Reading a minibinder interface against an LprI N-terminal domain protein

The target is the lysozyme inhibitor LprI N-terminal domain-containing protein from Sphingomonas panacis.

Target sequence: MIMASAILFADTPVIAAQIDDEAAFKQALECRAYTDFGKSLLSKFPNMLRIITKQNFYWTRRSEDLGQKFHLPPEAVWMNSLVIELKSERADSVLASCLSASSKEAFR

Starting binder, 80 residues: MSQKEVIAFARLVIALFRSLEDVAKESGNPELAEEIREKAEKFEELFEKYKENGGSKKDKRALMMYAQNTMVFIESKLFN

Predicted complex (target, then binder):
């Protein structure tokens, strides 16, 4: 019982870490797309544009770092799919998640 | 700006204000965070009014002016 539980946990962390890394890459691509679109919406608002540009830079760098690690499809393919969704009501929940996740890092 | 673009703008601004609320909390300024939260809630009210009135120019102007004034306030308190 105890040995079997320990074996399961050892295998599970490896699989979970791999899944977490792929999910992190997809999140970074999505948040890069949303913040990039945000730059166009905020172009007349210098204060907000400055902030969203820092957020976009964070997600751009993170997507590049993770993309090298996973050899995933070209970023342009993923970003084109996400641009279509940016005009939906789902967009505000995604944007909130992106900005919350990056706010501590983007402003350091 | 089309109505769809105003809606996308407002959603982005709400998310931005919420993230700046979190920045204020993390920098040890819970009073500023509460001010930002209250301003974000007022902005949301203006956004609902804009949608209820079918995207009128008057409501759009009120929404845009409030967003700009709120961002000026936040920037003056969080960034130098």
């Amino acid at each position: 019982m105890i040995m079997a539980s320990a074996i399961l946990f050892a295998d599970t962390p490896v699989i979970a870490a791999q899944i977490d890394d792929e999910a992190a890459f997809k999140q970074a691509l999505e948040c890069r797309a949303y913040t990039d679109f945000g730059k166009s919406l905020l172009s007349k608002f210098p204060n907000m544009l400055r902030i969203i540009t820092k957020q976009n830079f964070y997600w751009t760098r993170r997507s590049e770092d993770l993309g090298q690690k996973f050899h995933l499809p070209p970023e342009a393919v993923w970003m084109n799919s996400l641009v279509i969704e940016l005009k939906s009501e789902r967009a505000d929940s995604v944007l909130a998640s992106c900005l919350s996740a990056s706010s501590k890092e983007a402003f350091r | 700006m089309s109505q769809k673009e105003v809606i996308a703008f407002a959603r982005l601004v709400i998310a931005l204000f919420r993230s700046l609320e979190d920045v204020a909390k993390e920098s040890g300024n819970p009073e500023l965070a509460e001010e930002i939260r209250e301003k974000a809630e007022k902005f949301e009210e203006l956004f609902e009014k804009y949608k209820e009135n079918g995207g009128s120019k008057k409501d759009k102007r009120a929404l845009m002016m409030y967003a700009q004034n709120t961002m000026v306030f936040i920037e003056s308190k969080l960034f130098n």

Every structure and every outcome described here is computed by a model; none has been measured in an experiment.

Problem: The first template is the starting design. On its helix 1, L12 sits among the target's G38, L41, L42 and L95, A15 touches L95 and A96, and E26 forms a salt bridge with K104. On helix 3, M64 rests on F45. What happens with L12W + A15L + E26V + M64L?

Solution: The mutant takes a large predicted loss, and the template stays. W12 reaches Y34 but leaves L42, L15 trades A96 for D92, and L64 keeps F45. V26 loses K104 altogether, probably because an uncharged side chain cannot form a salt bridge. The four mutations came together, so none can be blamed alone.

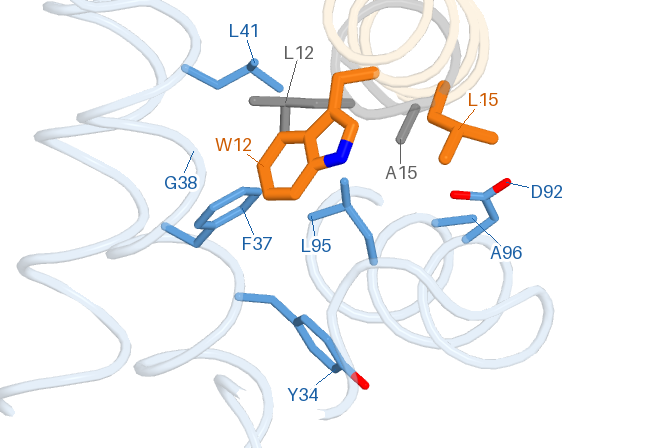
Close-up of L12W and A15L, with the old side chains gray, the new ones orange and target residues including Y34, L41 and L95 blue. Throughout, dashed lines are the polar contacts of just the one model drawn; only those that persist from model to model count as bonds in the text.

Problem: Can the same helix 1 surface take a charge? The next mutant is A15E + V23I + E26D + F79I. V23 and F79, on helices 1 and 3, both touch the target's F107.

Solution: It is inferior by the score, and the template stays. E15 has only slight contact with A96 and L99, I23 keeps F107, and both D26 and I79 lose their target contacts. A charged side chain is likely a poor match for the nonpolar L95 and A96, though the other losses may matter too.

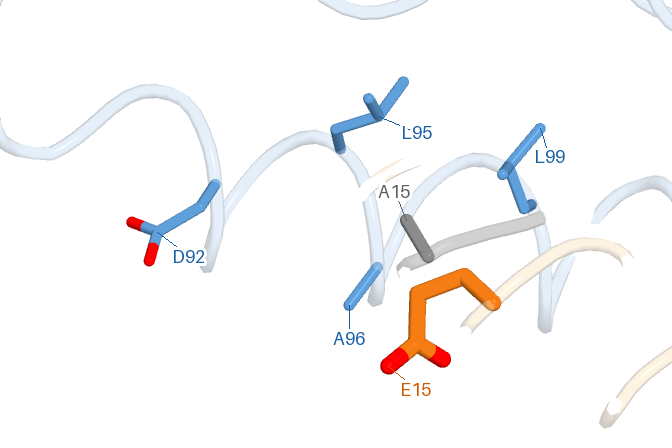
Close-up of A15E beside the target's D92, L95, A96 and L99.

Problem: R11 on helix 1 lies against D92, V13 sits lightly by L42 and M48, and on helix 3 A67 grazes M48 while Q68 covers F45. What do R11M + V13E + A67S + Q68Y do?

Solution: The modelled interface deteriorates badly, so the template is kept. M11 swaps D92 for S88, S67 loses its contact, and Y68 stays on F45. E13 puts a negative charge near nonpolar L42 and M48, which probably does not help. The whole pose also shifts, and F9 loses L42 and F45.

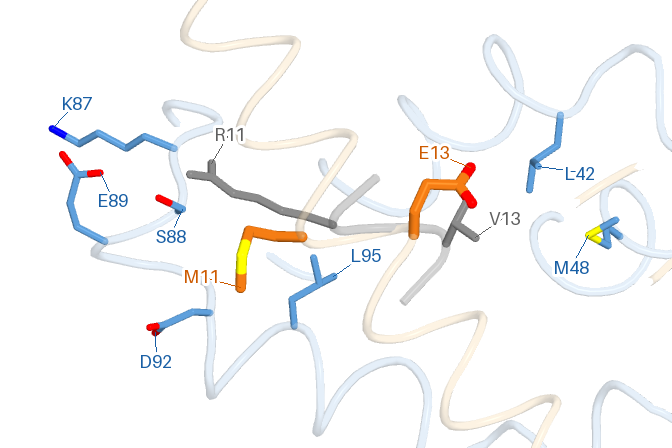
Close-up of R11M and V13E with the target's L42, M48, S88 and D92 among the residues drawn.

Problem: Would a smaller residue at 12 be offset by larger ones nearby? This mutant carries E5M + L12V + A67I + Q68W.

Solution: Binding is predicted to diminish strongly, and the template is unchanged. M5 gains L41, I67 settles on M48, and W68 covers both F45 and P46. V12, however, keeps only L95 and gives up G38, L41 and L42. Valine is probably too short to fill that space, and the new contacts do not make up the difference.

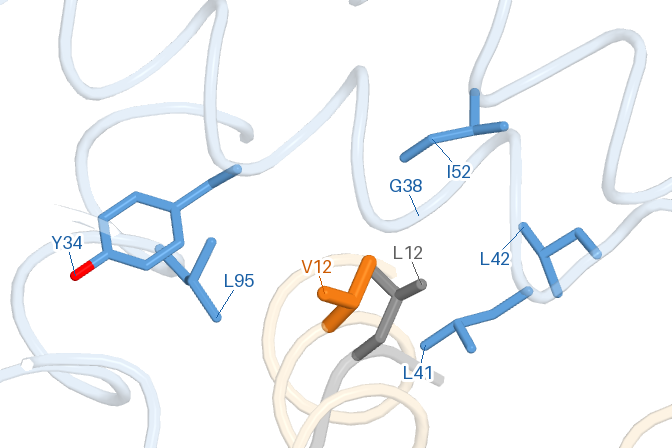
Close-up of L12V with the target's Y34, G38, L41, L42, I52 and L95.

Problem: What if aromatic rings go in at several places? The mutations are R11Y + A15H + L16W + E75H. L16, on helix 1, touches M48 and L99; E75, on helix 3, hydrogen-bonds N47 and forms a salt bridge with R50.

Solution: This is a large predicted loss, and the template stands. The model does not settle on a trustworthy binding pose, so there are no new contacts to interpret and no way to single out one mutation.

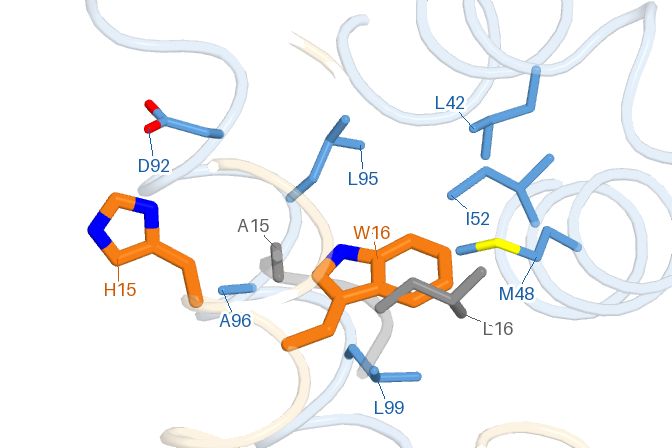
Close-up of L16W and A15H near the target's M48, D92, L95, A96 and L99.

Problem: How do F9Y + R11E + E75D + F79L fare? F9 sits on L42 and F45 at the start of the interface, on helix 1.

Solution: The mutant is far inferior by the score, and the template remains. Y9 loses its target contacts, and E11 hardly meets D92, plausibly because two negative charges repel. D75 gathers contacts and hydrogen bonds around N47 and M48 but no longer bridges to R50, while L79 moves from F107 to N47. The pose shifts as well, which blurs any single cause.

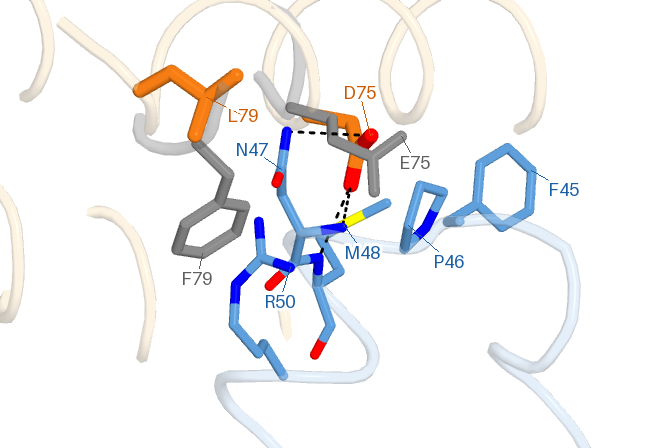
Close-up of E75D and F79L near the target's F45, P46, N47, M48 and R50, with the old binder laid onto the new pose.

Problem: Two helix 1 positions change next, K4E + S19N. K4 has no steady contact with the target, and S19 lies against L99.

Solution: The modelled interface improves, and both mutations carry forward in a new template. E4 forms a salt bridge with K87, a pairing of opposite charges. N19 stays on L99 and its side chain hydrogen-bonds the backbone there, which serine was not doing. Either change could account for the gain.

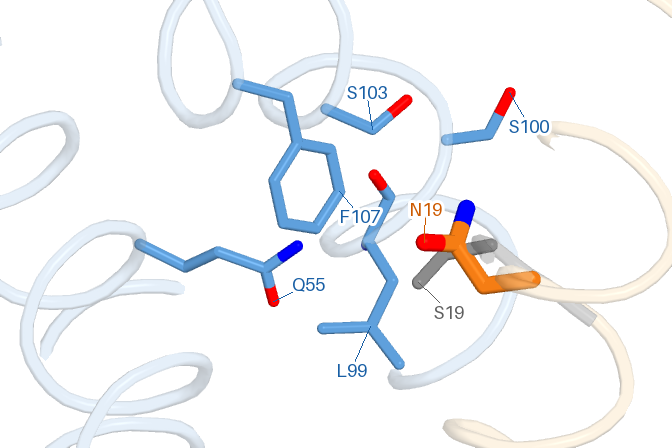
Close-up of S19N with the target's Q55, L99, S100, S103 and F107.

Problem: In this template R11 forms a salt bridge with D92 and hydrogen-bonds the backbone of L86, K87 and S88, while I7 rests on K87. What do I7R + R11H do?

Solution: A predicted loss follows, and the template is kept. H11 still hydrogen-bonds D92 but drops the links to residues 86 to 88. R7 only brushes K87, perhaps because both are positively charged.

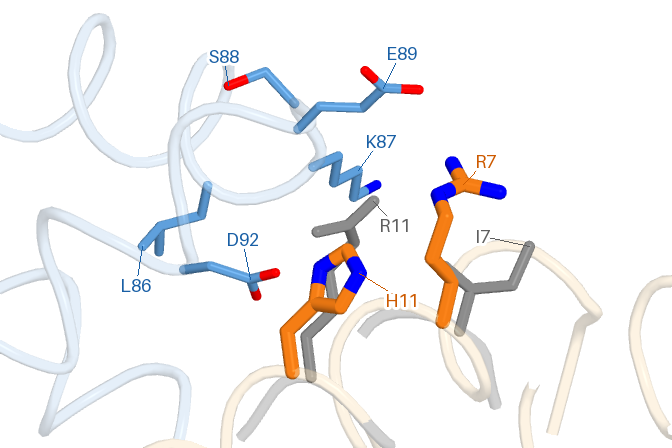
Close-up of R11H and I7R around the target's L86, K87, S88, E89 and D92.

Problem: Position 15 returns with a compact nonpolar residue in A15V + E26D + S27R + Q68E. By now neither E26 nor S27, near the end of helix 1, has a steady target contact.

Solution: The mutant is predicted to boost binding, and all four mutations join the template. V15 touches D92, L95 and A96, where alanine had only L95. The side chain of R27 hydrogen-bonds the backbone of F107, and N19 gains a hydrogen bond to S103. E68 loosens its hold on F45, and D26 still touches nothing. The extra nonpolar surface of valine probably suits L95 and A96, but the gain belongs to the set.

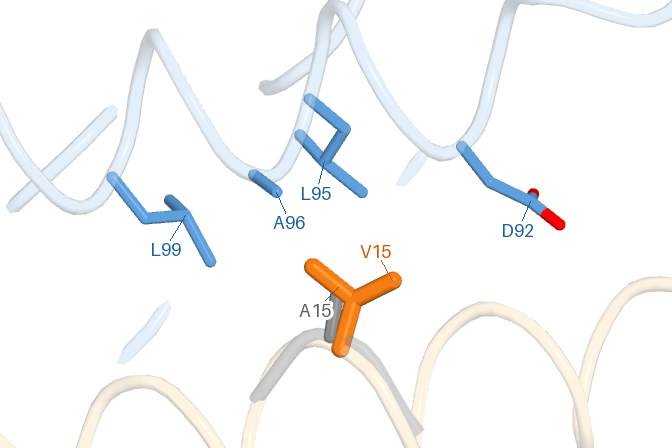
Close-up of A15V with the target's D92, L95, A96 and L99.

Problem: Are like-for-like swaps safe? The mutations are R11K + V23I + E68H + V72I.

Solution: They bring a large predicted loss, so the template stays. K11 still touches D92 but has lost the salt bridge. I23 adds S103, H68 drops F45, I72 is little changed, and L20 loses F107. Lysine keeps the positive charge, so charge alone does not explain the result, and the contacts do not fully account for its size.

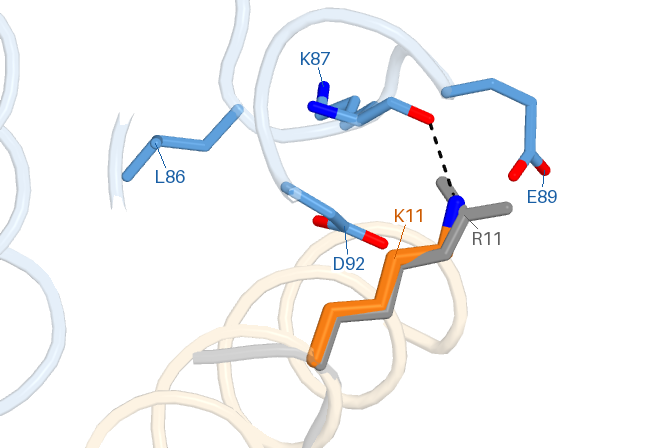
Close-up of R11K with the target's L86, K87, E89 and D92.

Problem: What if position 12 becomes an aromatic residue with a hydroxyl, while helix 3 is trimmed? This mutant is L12Y + A67G + M71A + F79L. M71 covers N47, M48 and I51.

Solution: It is superior by the score, and all four mutations enter the template. Y12 holds G38, L41, L42 and L95, adds F37 and I52, and hydrogen-bonds the backbone of Y34. A71 gives up only I51, L79 keeps I51 and F107, and G67 is much as before. Tyrosine's mix of ring and polar group likely suits this site, though the mutations were not tested apart.

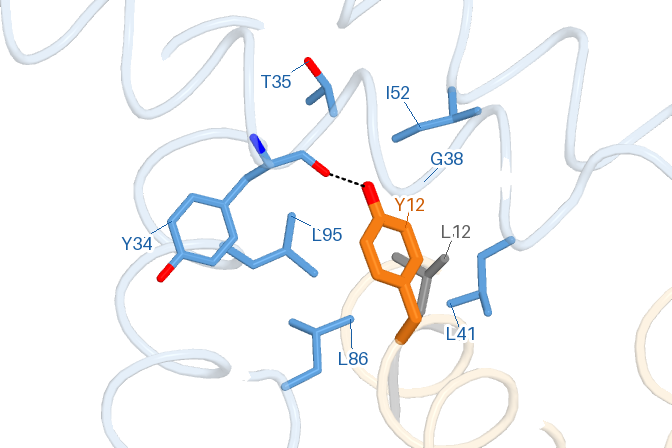
Close-up of L12Y with the target's Y34, T35, G38, L41, I52, L86 and L95.

Problem: Does the charge at 75 still matter? The mutations are A8V + E75L.

Solution: The score is essentially unchanged, and the template is kept. L75 gives up its hydrogen bond to N47 and its salt bridge with R50 but gains I51, and V8 spreads over F37, L41 and K87. New nonpolar contact may be offsetting the lost polar ones.

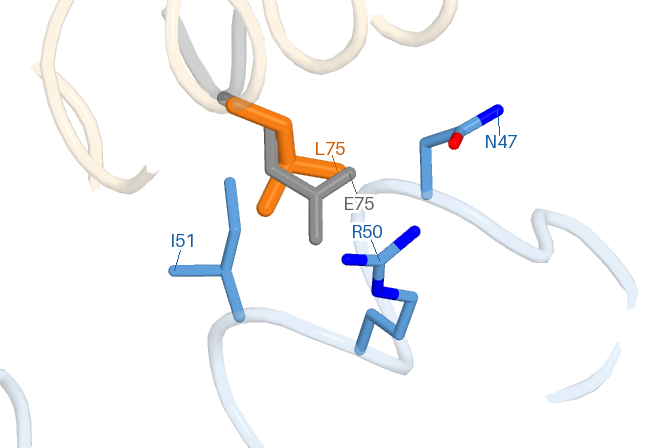
Close-up of E75L with the target's N47, R50 and I51.

Problem: E68 now hydrogen-bonds the backbone of N47 and M48. What becomes of E5Q + V13A + M64I + E68M?

Solution: There is no real predicted change, and the template stands. M68 keeps F45 but loses N47 and those hydrogen bonds, and A13 loses M48. I64 holds F45, and Q5 is as marginal as before. L16 gains M48 and I51, which may compensate.

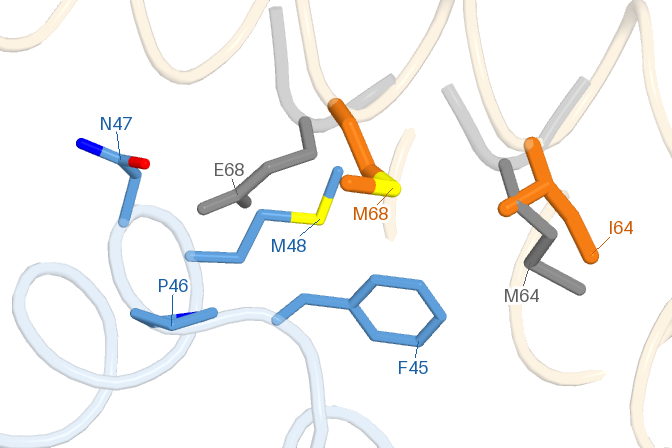
Close-up of E68M and M64I with the target's F45, P46, N47 and M48.

Problem: Three mutations away from the target accompany one on it: A40I + S56D + M64F + K77R.

Solution: The mutant comes out level with the template, which stays. Only residue 64 touches the target, and F64 keeps the same F45 contact. Both are nonpolar, which plausibly explains the tie.

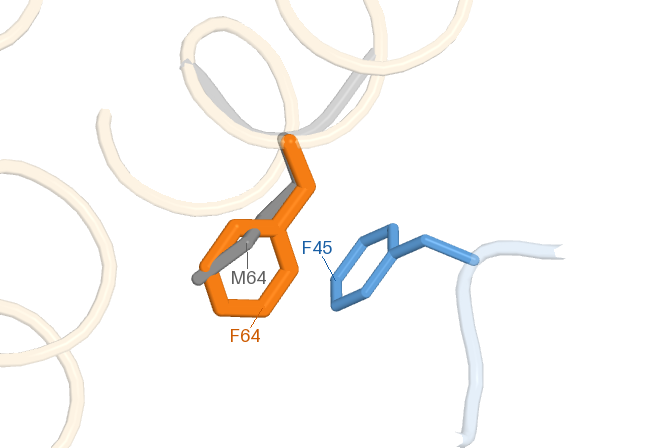
Close-up of M64F beside the target's F45.

Problem: F9 now spans L41, L42, F45 and M48. How does F9Y + R11E + V23R + E68F do?

Solution: Binding is predicted to diminish greatly, and the template is unchanged. No dependable pose emerges, so the contacts cannot say why. R11E does again set a negative charge where D92 needs a positive partner.

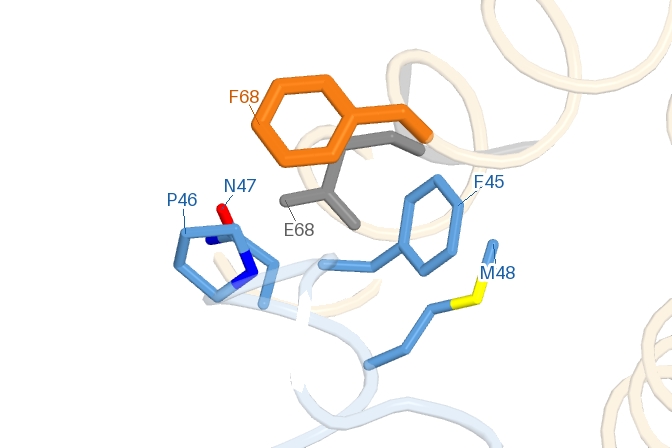
Close-up of E68F near the target's F45, P46, N47 and M48, with the variant laid onto the earlier design's pose.

Problem: Can helix 3 carry more bulk? The mutations are R11E + E68D + A71F + L79F.

Solution: The modelled interface is much worse, and the template is retained. E11 loses D92, while D68 keeps only faint contact with N47 and M48, perhaps because its side chain is shorter. F71 swaps N47 for I51, and F79 keeps I51 and F107. The blame is shared.

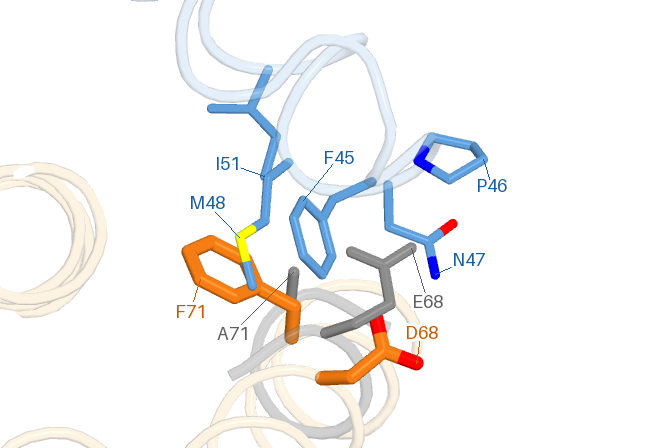
Close-up of E68D and A71F with the target's F45, P46, N47, M48 and I51.

Problem: A smaller test on the same helix is A71L + E75D.

Solution: The mutant suffers a large predicted loss, and the template stays. L71 moves to L42 and F45, and F9 loses both of those along with M48. D75 touches N47 but no longer reaches R50, probably because aspartate is shorter. The pose shifts, and the two effects cannot be separated.

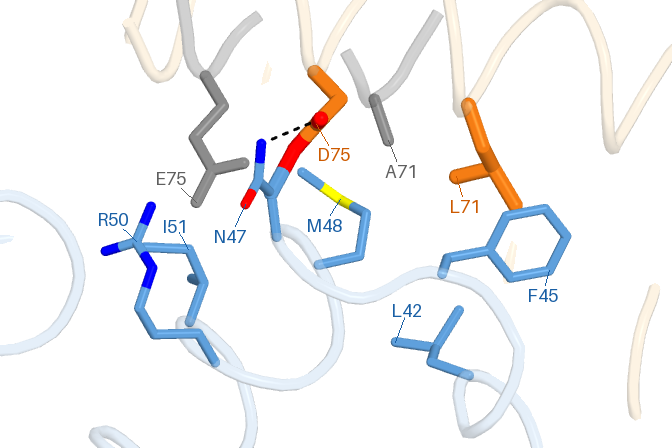
Close-up of E75D and A71L with the target's L42, F45, N47, M48, R50 and I51.

Problem: Helix 1 changes at four places in R11N + V15W + L16S + N19M. L16 makes light contact with several residues, including I51 and L99.

Solution: It is far inferior by the score, and the template is kept. N11 hydrogen-bonds D92 without a salt bridge, W15 loses D92 and L95, and S16 barely meets L99. M19 retains only S103; a nonpolar side chain cannot make asparagine's hydrogen bonds, a likely part of the loss.

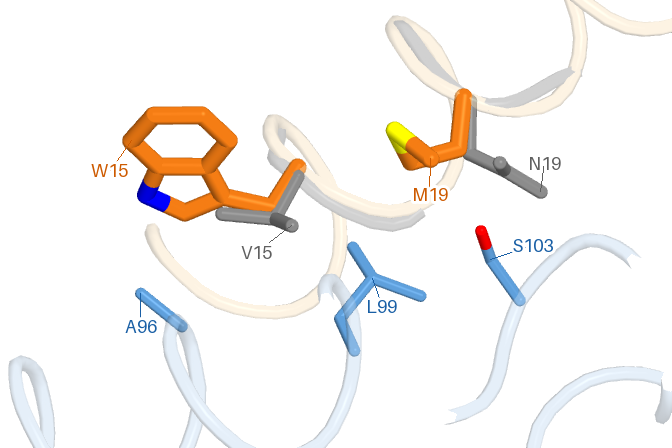
Close-up of N19M and V15W with the target's A96, L99 and S103, and the old binder laid onto the new pose.

The best design is therefore the template that came from L12Y + A67G + M71A + F79L, which also carries K4E, A15V, S19N, E26D, S27R and Q68E. It shows a large predicted gain over the start.

Final binder: MSQEEVIAFARYVIVLFRNLEDVAKDRGNPELAEEIREKAEKFEELFEKYKENGGSKKDKRALMMYGENTAVFIESKLLN

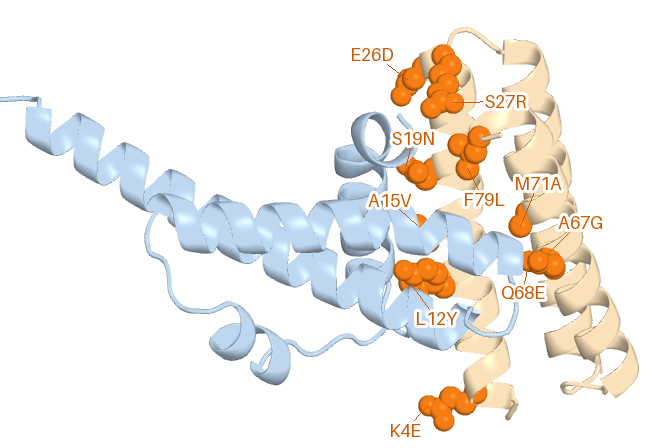
The whole final complex, with the target pale blue, the binder pale orange and the side chains that differ from the start as orange spheres.

What does this target want from a binder? The predictions favor two helices sharing the work. On helix 1, keep F9 on the nonpolar patch of L41, L42, F45 and M48; both mutants with tyrosine there did badly, though each also carried R11E. Keep arginine at 11 to face D92, since no replacement appeared in an improved mutant. Position 12 favors tyrosine, which joins broad contact to a hydrogen bond. Position 15 favors valine; the mutants with leucine, tryptophan, histidine or glutamate there all lost. Asparagine at 19 offers hydrogen bonds near L99, S100 and S103, and arginine at 27 adds one at F107.

On helix 3, position 64 needs only a nonpolar side chain against F45. Position 71 favors a small one, as both larger replacements came with large losses. Glutamate suits 68 and 75, yet methionine and leucine there, in separate mutants, cost nothing clear, while the shorter aspartate appeared only in losing sets. Leucine at 79 keeps I51 and F107 covered. Above all, avoid negative charge facing D92 and charge against the L95 and A96 surface. Most of these mutations were tested in groups, so treat each preference as a lead, not a rule.